Scientist: The target is a DUF2622 domain-containing protein from Enterobacterales: MARSTFTVRVQLHEADWAQYEKLHAKMEESGYARQVTAESGTTYFLPDGEFSIRSSRQEGEIADEVITIANGVKDNACAVVTKSAGRAIRGLRKA

The starting nanobody, numbered sequentially along its chain, is: QVQLVESGGGSVQAGGSLRLSCAASGQLSSSYSMGWFRQAPGKEREGVAALSRYYGKTYYADSVKGRFTVSLDNAKNTVYLQMNSLKPEDTALYYCAAGFFSSSGKWDPSLVDYWGQGTQVTVSA

Modelled complex:
Amino acid sequence: MARSTFTVRVQLHEADWAQYEKLHAKMEESGYARQVTAESGTTYFLPDGEFSIRSSRQEGEIADEVITIANGVKDNACAVVTKSAGRAIRGLRKA
Amino acid sequence: QVQLVESGGGSVQAGGSLRLSCAASGQLSSSYSMGWFRQAPGKEREGVAALSRYYGKTYYADSVKGRFTVSLDNAKNTVYLQMNSLKPEDTALYYCAAGFFSSSGKWDPSLVDYWGQGTQVTVSA
Repeated sequence: MARSTFTVRVQLHEADWAQYEKLHAKMEESGYARQVTAESGTTYFLPDGEFSIRSSRQEGEIADEVITIANGVKDNACAVVTKSAGRAIRGLRKA
Repeated sequence: QVQLVESGGGSVQAGGSLRLSCAASGQLSSSYSMGWFRQAPGKEREGVAALSRYYGKTYYADSVKGRFTVSLDNAKNTVYLQMNSLKPEDTALYYCAAGFFSSSGKWDPSLVDYWGQGTQVTVSA
């Protein structure tokens, strides 16, 4: 089965830095990366609430998992899951 | 299956120094904050010092500010506590912990997911 790269955006409503820290840890425990590696070999942190995963699952399956994790951190989260054809980054903090 | 293993405890005279280490084994997410709690006989477990890797936030109990320094080796998933100018009141069982800060920035035992077994620190007058 083919694996695709997905970009995941989670927003926690009225959350602070500590709640985003918890989100990041819980998402990473489920296999979602907070970092991406550019073609140059440099690794960068994604923005808060953004993640990358390679998976053979469909977007909807990933979204169901993601929203469950995010709601466990703070109620009324939202998420967008995009199957990426490519990605460009600018201005990210080096990891 | 994450395990936290402390080392470096022991006995020292007042004014002395100790350095505690805690290595995380298993798959601990690098987004966890790590730090230290302590519990003296007959007292509640209290936060001592902690550090958030990504956000650079630190916590120190008022009683240890200026004397204790928390640091972290990200490559080894190892947190350290440098304890200088030790006082008899620092005598306690010291626990390594992995968890999260509260929204108000406190290092609270209720937000800890993983505890070490503890290492004894004894400071004699």

Colleague: All the structures and binding outcomes here are computed predictions, not measurements.

Scientist: The first trial is S52D/F100M. Binder S52, in CDR2, hydrogen-bonds to target E21, while F100, in CDR3, lies against target helix residues E21, K22, A25 and K26. What happens?

Colleague: Computed binding goes down sharply, and no reliable pose emerges. Aspartate may repel target E21, and methionine may cover the helix less well than a flat ring. The starting sequence remains the working design.

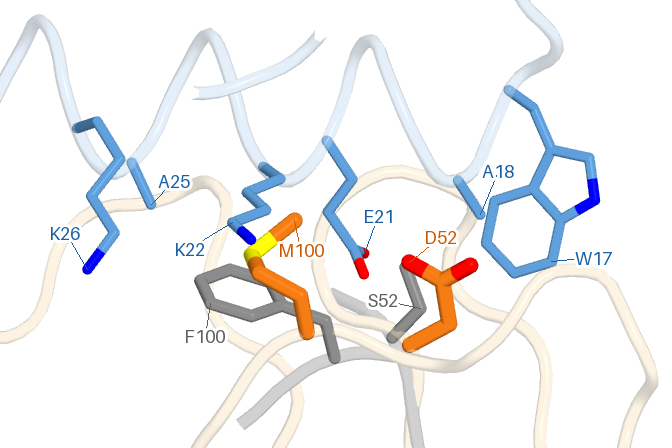
S52D/F100M laid onto the earlier pose, with old side chains gray, new ones orange, and target residues including E21, K22, A25 and K26 blue. Only one of the repeated predictions is pictured each time, with dashes for its possible hydrogen bonds; the description keeps to bonds found in a majority of the models.

Scientist: What about Y54I/Y114N? Binder Y54 rests against target F45 and R93, with a backbone hydrogen bond to R93. Binder Y114 only grazes target E29.

Colleague: It underperforms in silico and is dropped. Its placement is too uncertain to give new contacts, though isoleucine may be a poorer partner for target F45 than an aromatic ring.

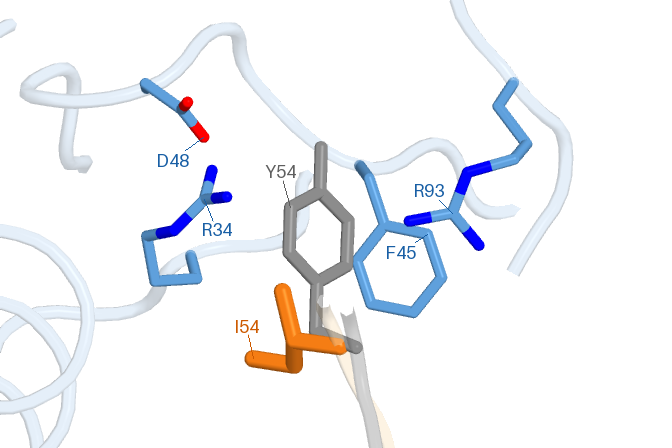
Y54I beside target R34, F45, D48 and R93.

Scientist: Y54D/Y55D changes that same Y54 along with binder Y55, which contacts target W17, E21 and D48 and hydrogen-bonds to D48. How does it fare?

Colleague: The modelled interaction gets much weaker, with no dependable pose, so neither is kept. The likely cost is losing aromatic surface while bringing negative charge near target E21 and D48.

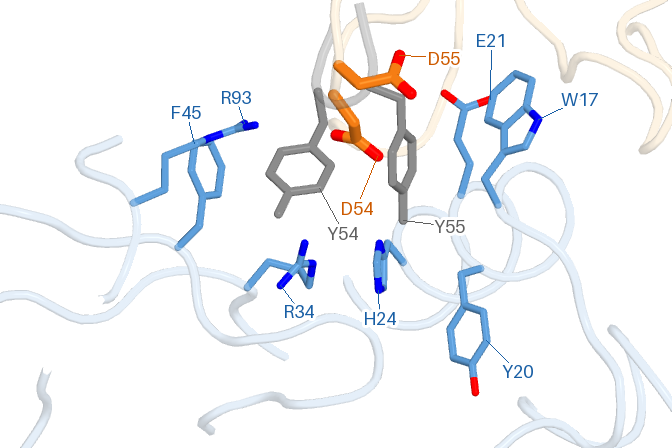
Y54D/Y55D laid onto the earlier pose, near target W17, E21, F45 and R93.

Scientist: Next is S31H/F101L. Binder S31, in CDR1, touches target H24 and A25 and hydrogen-bonds to E28. Binder F101 leans on target W17.

Colleague: Computed binding goes up, and this becomes the working design. H31 gives up the bond to target E28 but lies across E21, H24 and A25, while L101 just brushes target W17 and A18. Elsewhere, binder S103 gains packing against target D16, binder S33 loses its hydrogen bond to target E21, and binder Y55 loses packing against target D48. Histidine may cover the helix better than serine, but either mutation could be responsible.

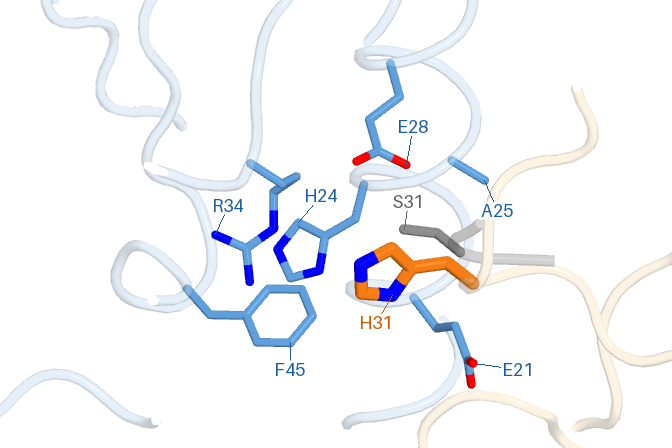
S31H among target E21, H24, A25 and E28.

Scientist: And Y32H/F100Y? Binder Y32 sits on target A25 and hydrogen-bonds to K26 and E29. Binder F100 now covers target E21, K22 and A25.

Colleague: That is expected to be a much weaker binder, and it is discarded without a trustworthy pose. Histidine may be too short to reach tyrosine's partners, and a hydroxyl at position 100 may fit poorly against the helix.

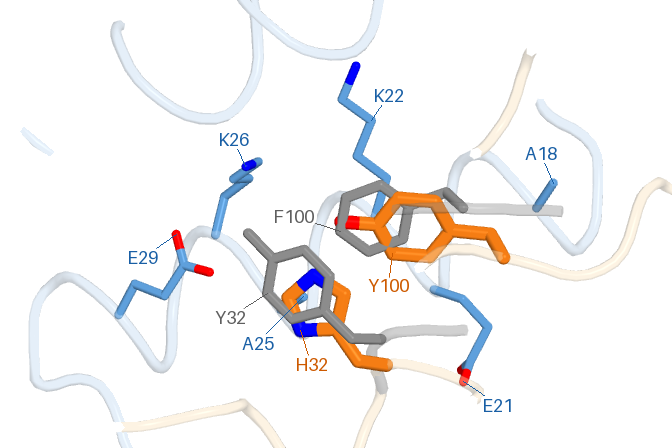
Y32H/F100Y with target E21, K22, A25, K26 and E29.

Scientist: Y54F/F100Y removes one hydroxyl and adds another. Binder Y54 contacts target F45 and R93, and binder F100 still lies on the helix. What is the result?

Colleague: The modelled interaction gets weaker, so the working design stands. The pose is uncertain. Both positions stay aromatic, which suggests that a ring alone is not enough for at least one of them.

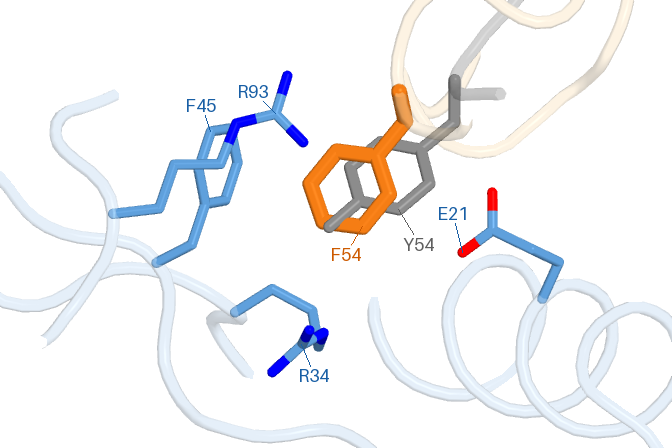
Y54F near target E21, R34, F45 and R93.

Scientist: How about H31S/F100Y? Binder H31 touches target E21, H24 and A25, and binder F100 touches target E21, K22 and A25.

Colleague: It underperforms badly in silico, cannot be placed reliably, and is set aside. Each variant carrying F100Y loses ground, which casts suspicion on the hydroxyl, although another mutation always accompanies it.

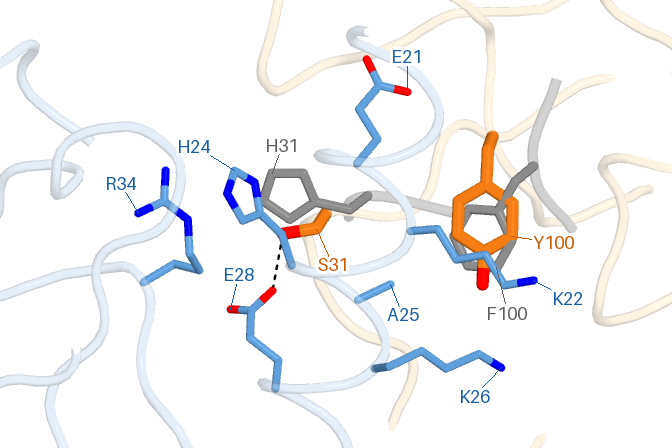
H31S/F100Y against target E21, K22, H24, A25 and K26.

Scientist: Then Y32F/Y114S. Binder Y32 meets target A25 and hydrogen-bonds to K26 and E29. In this working design, binder Y114 also hydrogen-bonds to E29.

Colleague: Computed binding goes down steeply, so both tyrosines stay. No clear pose results, but phenylalanine lacks the hydroxyl and serine has little reach, so target K26 and E29 probably lose hydrogen-bond partners.

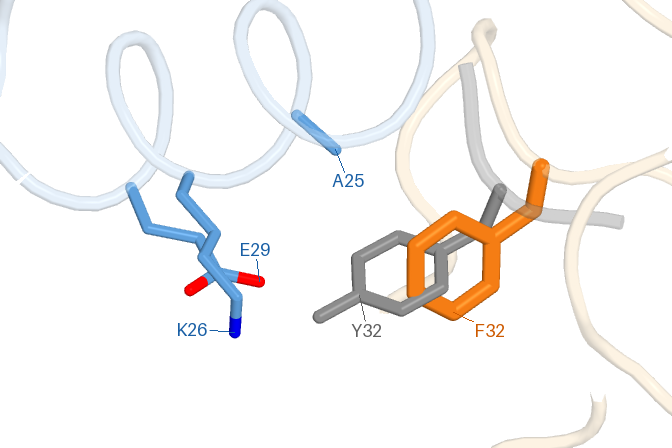
Y32F beside target A25, K26 and E29.

Scientist: What does Y55P/S103A do? Binder Y55 lies against target W17 and E21. Binder S103 touches target D16 and W17 and hydrogen-bonds to D16.

Colleague: It outperforms the working design in silico and replaces it. P55 keeps the contact with target W17 but not E21, and A103 stays against target D16 and W17 without the hydrogen bond. Binder S52 gains contact with W17, while binder Y54 parts from target R93. Compact nonpolar side chains may suit the tryptophan, and proline may stiffen CDR2, though the mutations' effects cannot be separated.

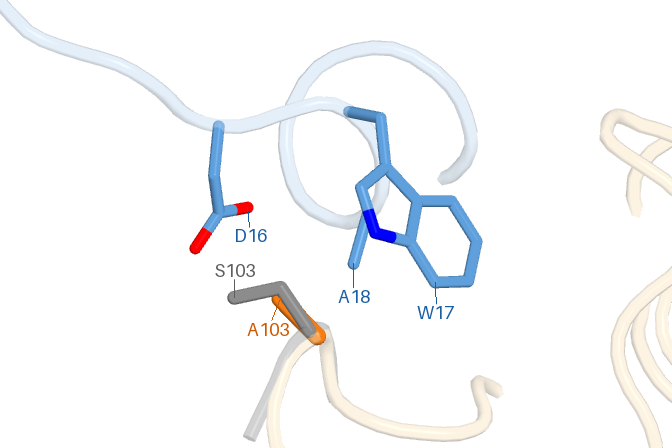
S103A next to target D16, W17 and A18.

Scientist: Now Y32L/Y54F. Binder Y32 contacts target A25 and E29 and hydrogen-bonds to K26 and E29, while binder Y54 rests on target F45.

Colleague: A far weaker binder is expected, with no settled pose, and the pair is rejected. Leucine's side chain cannot make those hydrogen bonds, which fits the losses with histidine and phenylalanine there. Y54F may also contribute.

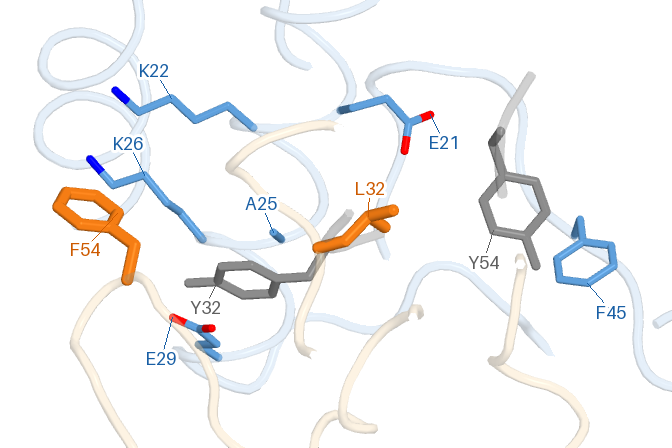
Y32L/Y54F with target A25, K26, E29 and F45.

Scientist: What about H31K/Y54E? Binder H31 now hydrogen-bonds to target E21 as well as lying across E21, H24 and A25. Binder Y54 still meets target F45.

Colleague: The modelled interaction gets far weaker, and neither carries forward. Without a credible pose the reason is tentative: lysine could pair with an acid but lacks histidine's flat shape, and glutamate is a poor match for the target's nonpolar F45.

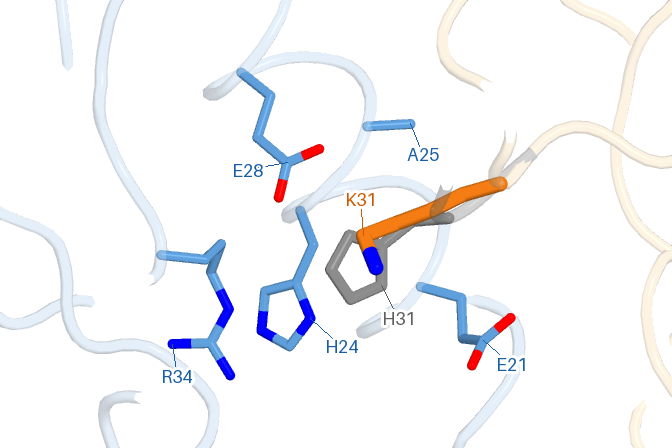
H31K among target E21, H24, A25, E28 and R34.

Scientist: In S52A/K57V, both original binder residues touch target W17. How does that trial turn out?

Colleague: It is expected to be a stronger binder and becomes the working design. A52 and V57 both still touch W17, so the contacts alone do not explain the gain. Plausibly, the tryptophan prefers nonpolar neighbours, which cost less to remove from water than a hydroxyl or a charge.

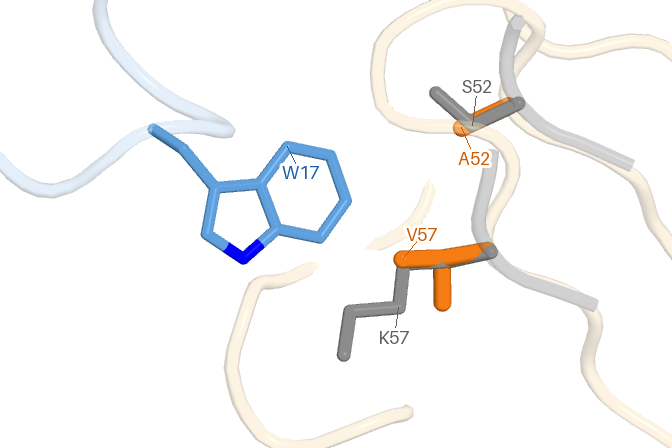
S52A/K57V around target W17.

Scientist: And S30K/L101W? Binder S30 only skims target E28, and binder L101 has marginal contact with target W17 and A18.

Colleague: Computed binding goes down a long way, so the working design is unchanged. K30 finds no stable partner. W101 does lie against target W17, but binder A103 loses its packing there, and binder S29 loses packing against target E28. The bulky ring may disturb its neighbours' fit, though the lysine could share the blame.

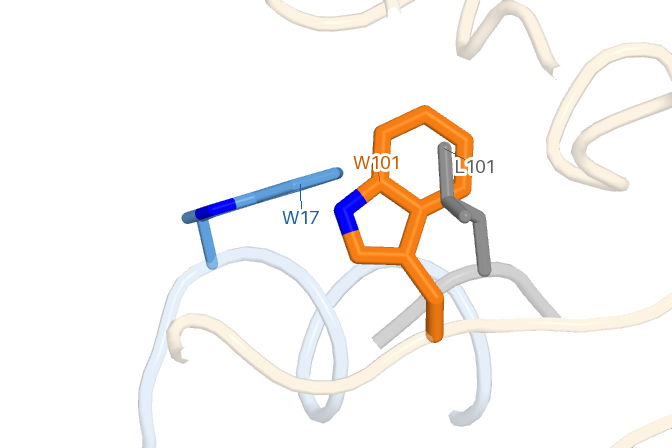
L101W beside target W17.

Scientist: H31S/L101F restores two starting residues. Binder H31 covers target E21, H24 and A25 and hydrogen-bonds to E21, while binder L101 lightly touches target W17 and A18. What follows?

Colleague: In silico it underperforms by a wide margin and is not kept. The pose is unresolved, but the outcome mirrors the earlier gain from S31H/F101L, again without separating the two.

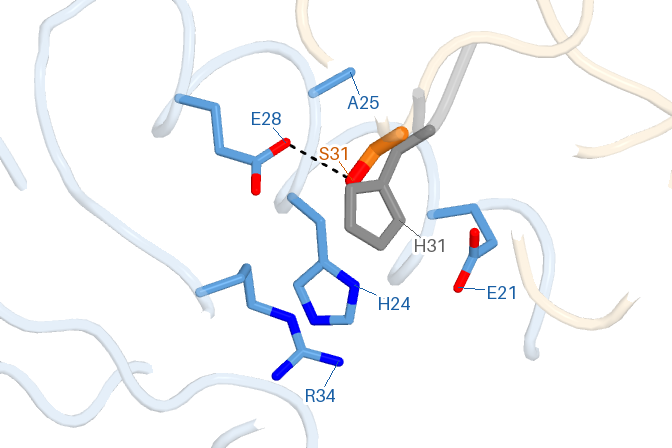
H31S near target E21, H24, A25, E28 and R34.

Scientist: What of H31S/A52S? It changes the same histidine on the target helix, together with binder A52, which sits against target W17.

Colleague: This is expected to be a much weaker binder, lacks a convincing pose, and is dropped. H31S accompanies large losses with different partners, which suggests the histidine matters. Returning a hydroxyl beside W17 may hurt too.

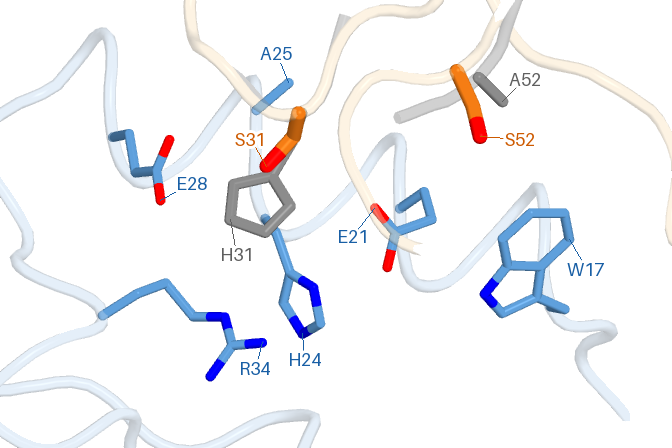
H31S/A52S with target W17, E21, H24 and A25.

Scientist: How does V57D/S102M do? Binder V57 contacts target W17, and binder S102 just reaches target W17 and A18.

Colleague: The modelled interaction gets much weaker, and neither is adopted. New contacts cannot be assigned. Aspartate would put a charge beside the tryptophan, and methionine may crowd the space near A18.

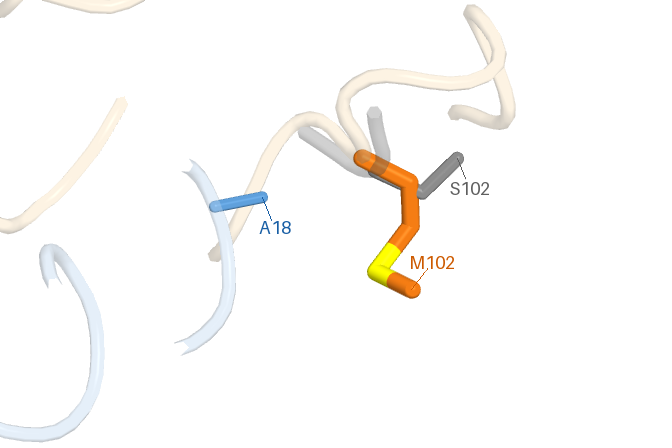
S102M laid onto the earlier pose, beside target A18.

Scientist: Which design is best overall?

Colleague: The one carrying S31H/S52A/Y55P/K57V/F101L/S103A. It far outperforms the start in silico, with moderate confidence in its predicted interface. Its sequence is: QVQLVESGGGSVQAGGSLRLSCAASGQLSSHYSMGWFRQAPGKEREGVAALARYPGVTYYADSVKGRFTVSLDNAKNTVYLQMNSLKPEDTALYYCAAGFLSASGKWDPSLVDYWGQGTQVTVSA

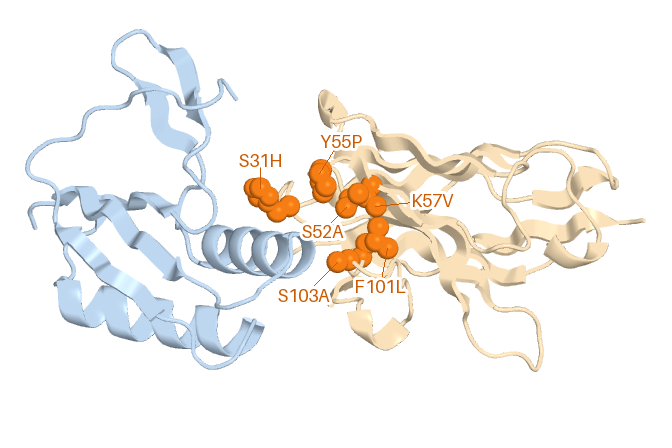
The final complex, with the target pale blue, the binder pale orange, and side chains that differ from the start as orange spheres.

Scientist: So what does this target want from a binder?

Colleague: The mutations come in pairs, so preferences at single positions are inferences. Along the target helix from E21 to E29, the predictions favor rings with well-placed polar groups: binder H31 bonding to target E21, binder Y32 bonding to target K26 and E29, and binder F100 covering target E21, K22, A25 and K26. Around these, binder S29 and Y114 hydrogen-bond to target E28 and E29 respectively, and binder D113 forms a salt bridge with target K26.

Around target W17, they favor compact nonpolar residues, namely binder A52, P55, V57 and A103, with leucine nearby at 101. Against target F45, they favor keeping binder Y54.

They disfavor acidic residues at binder positions 52, 54, 55 and 57, replacing H31 or Y32, swapping F100 for tyrosine or methionine, and possibly added bulk at 101 or 102.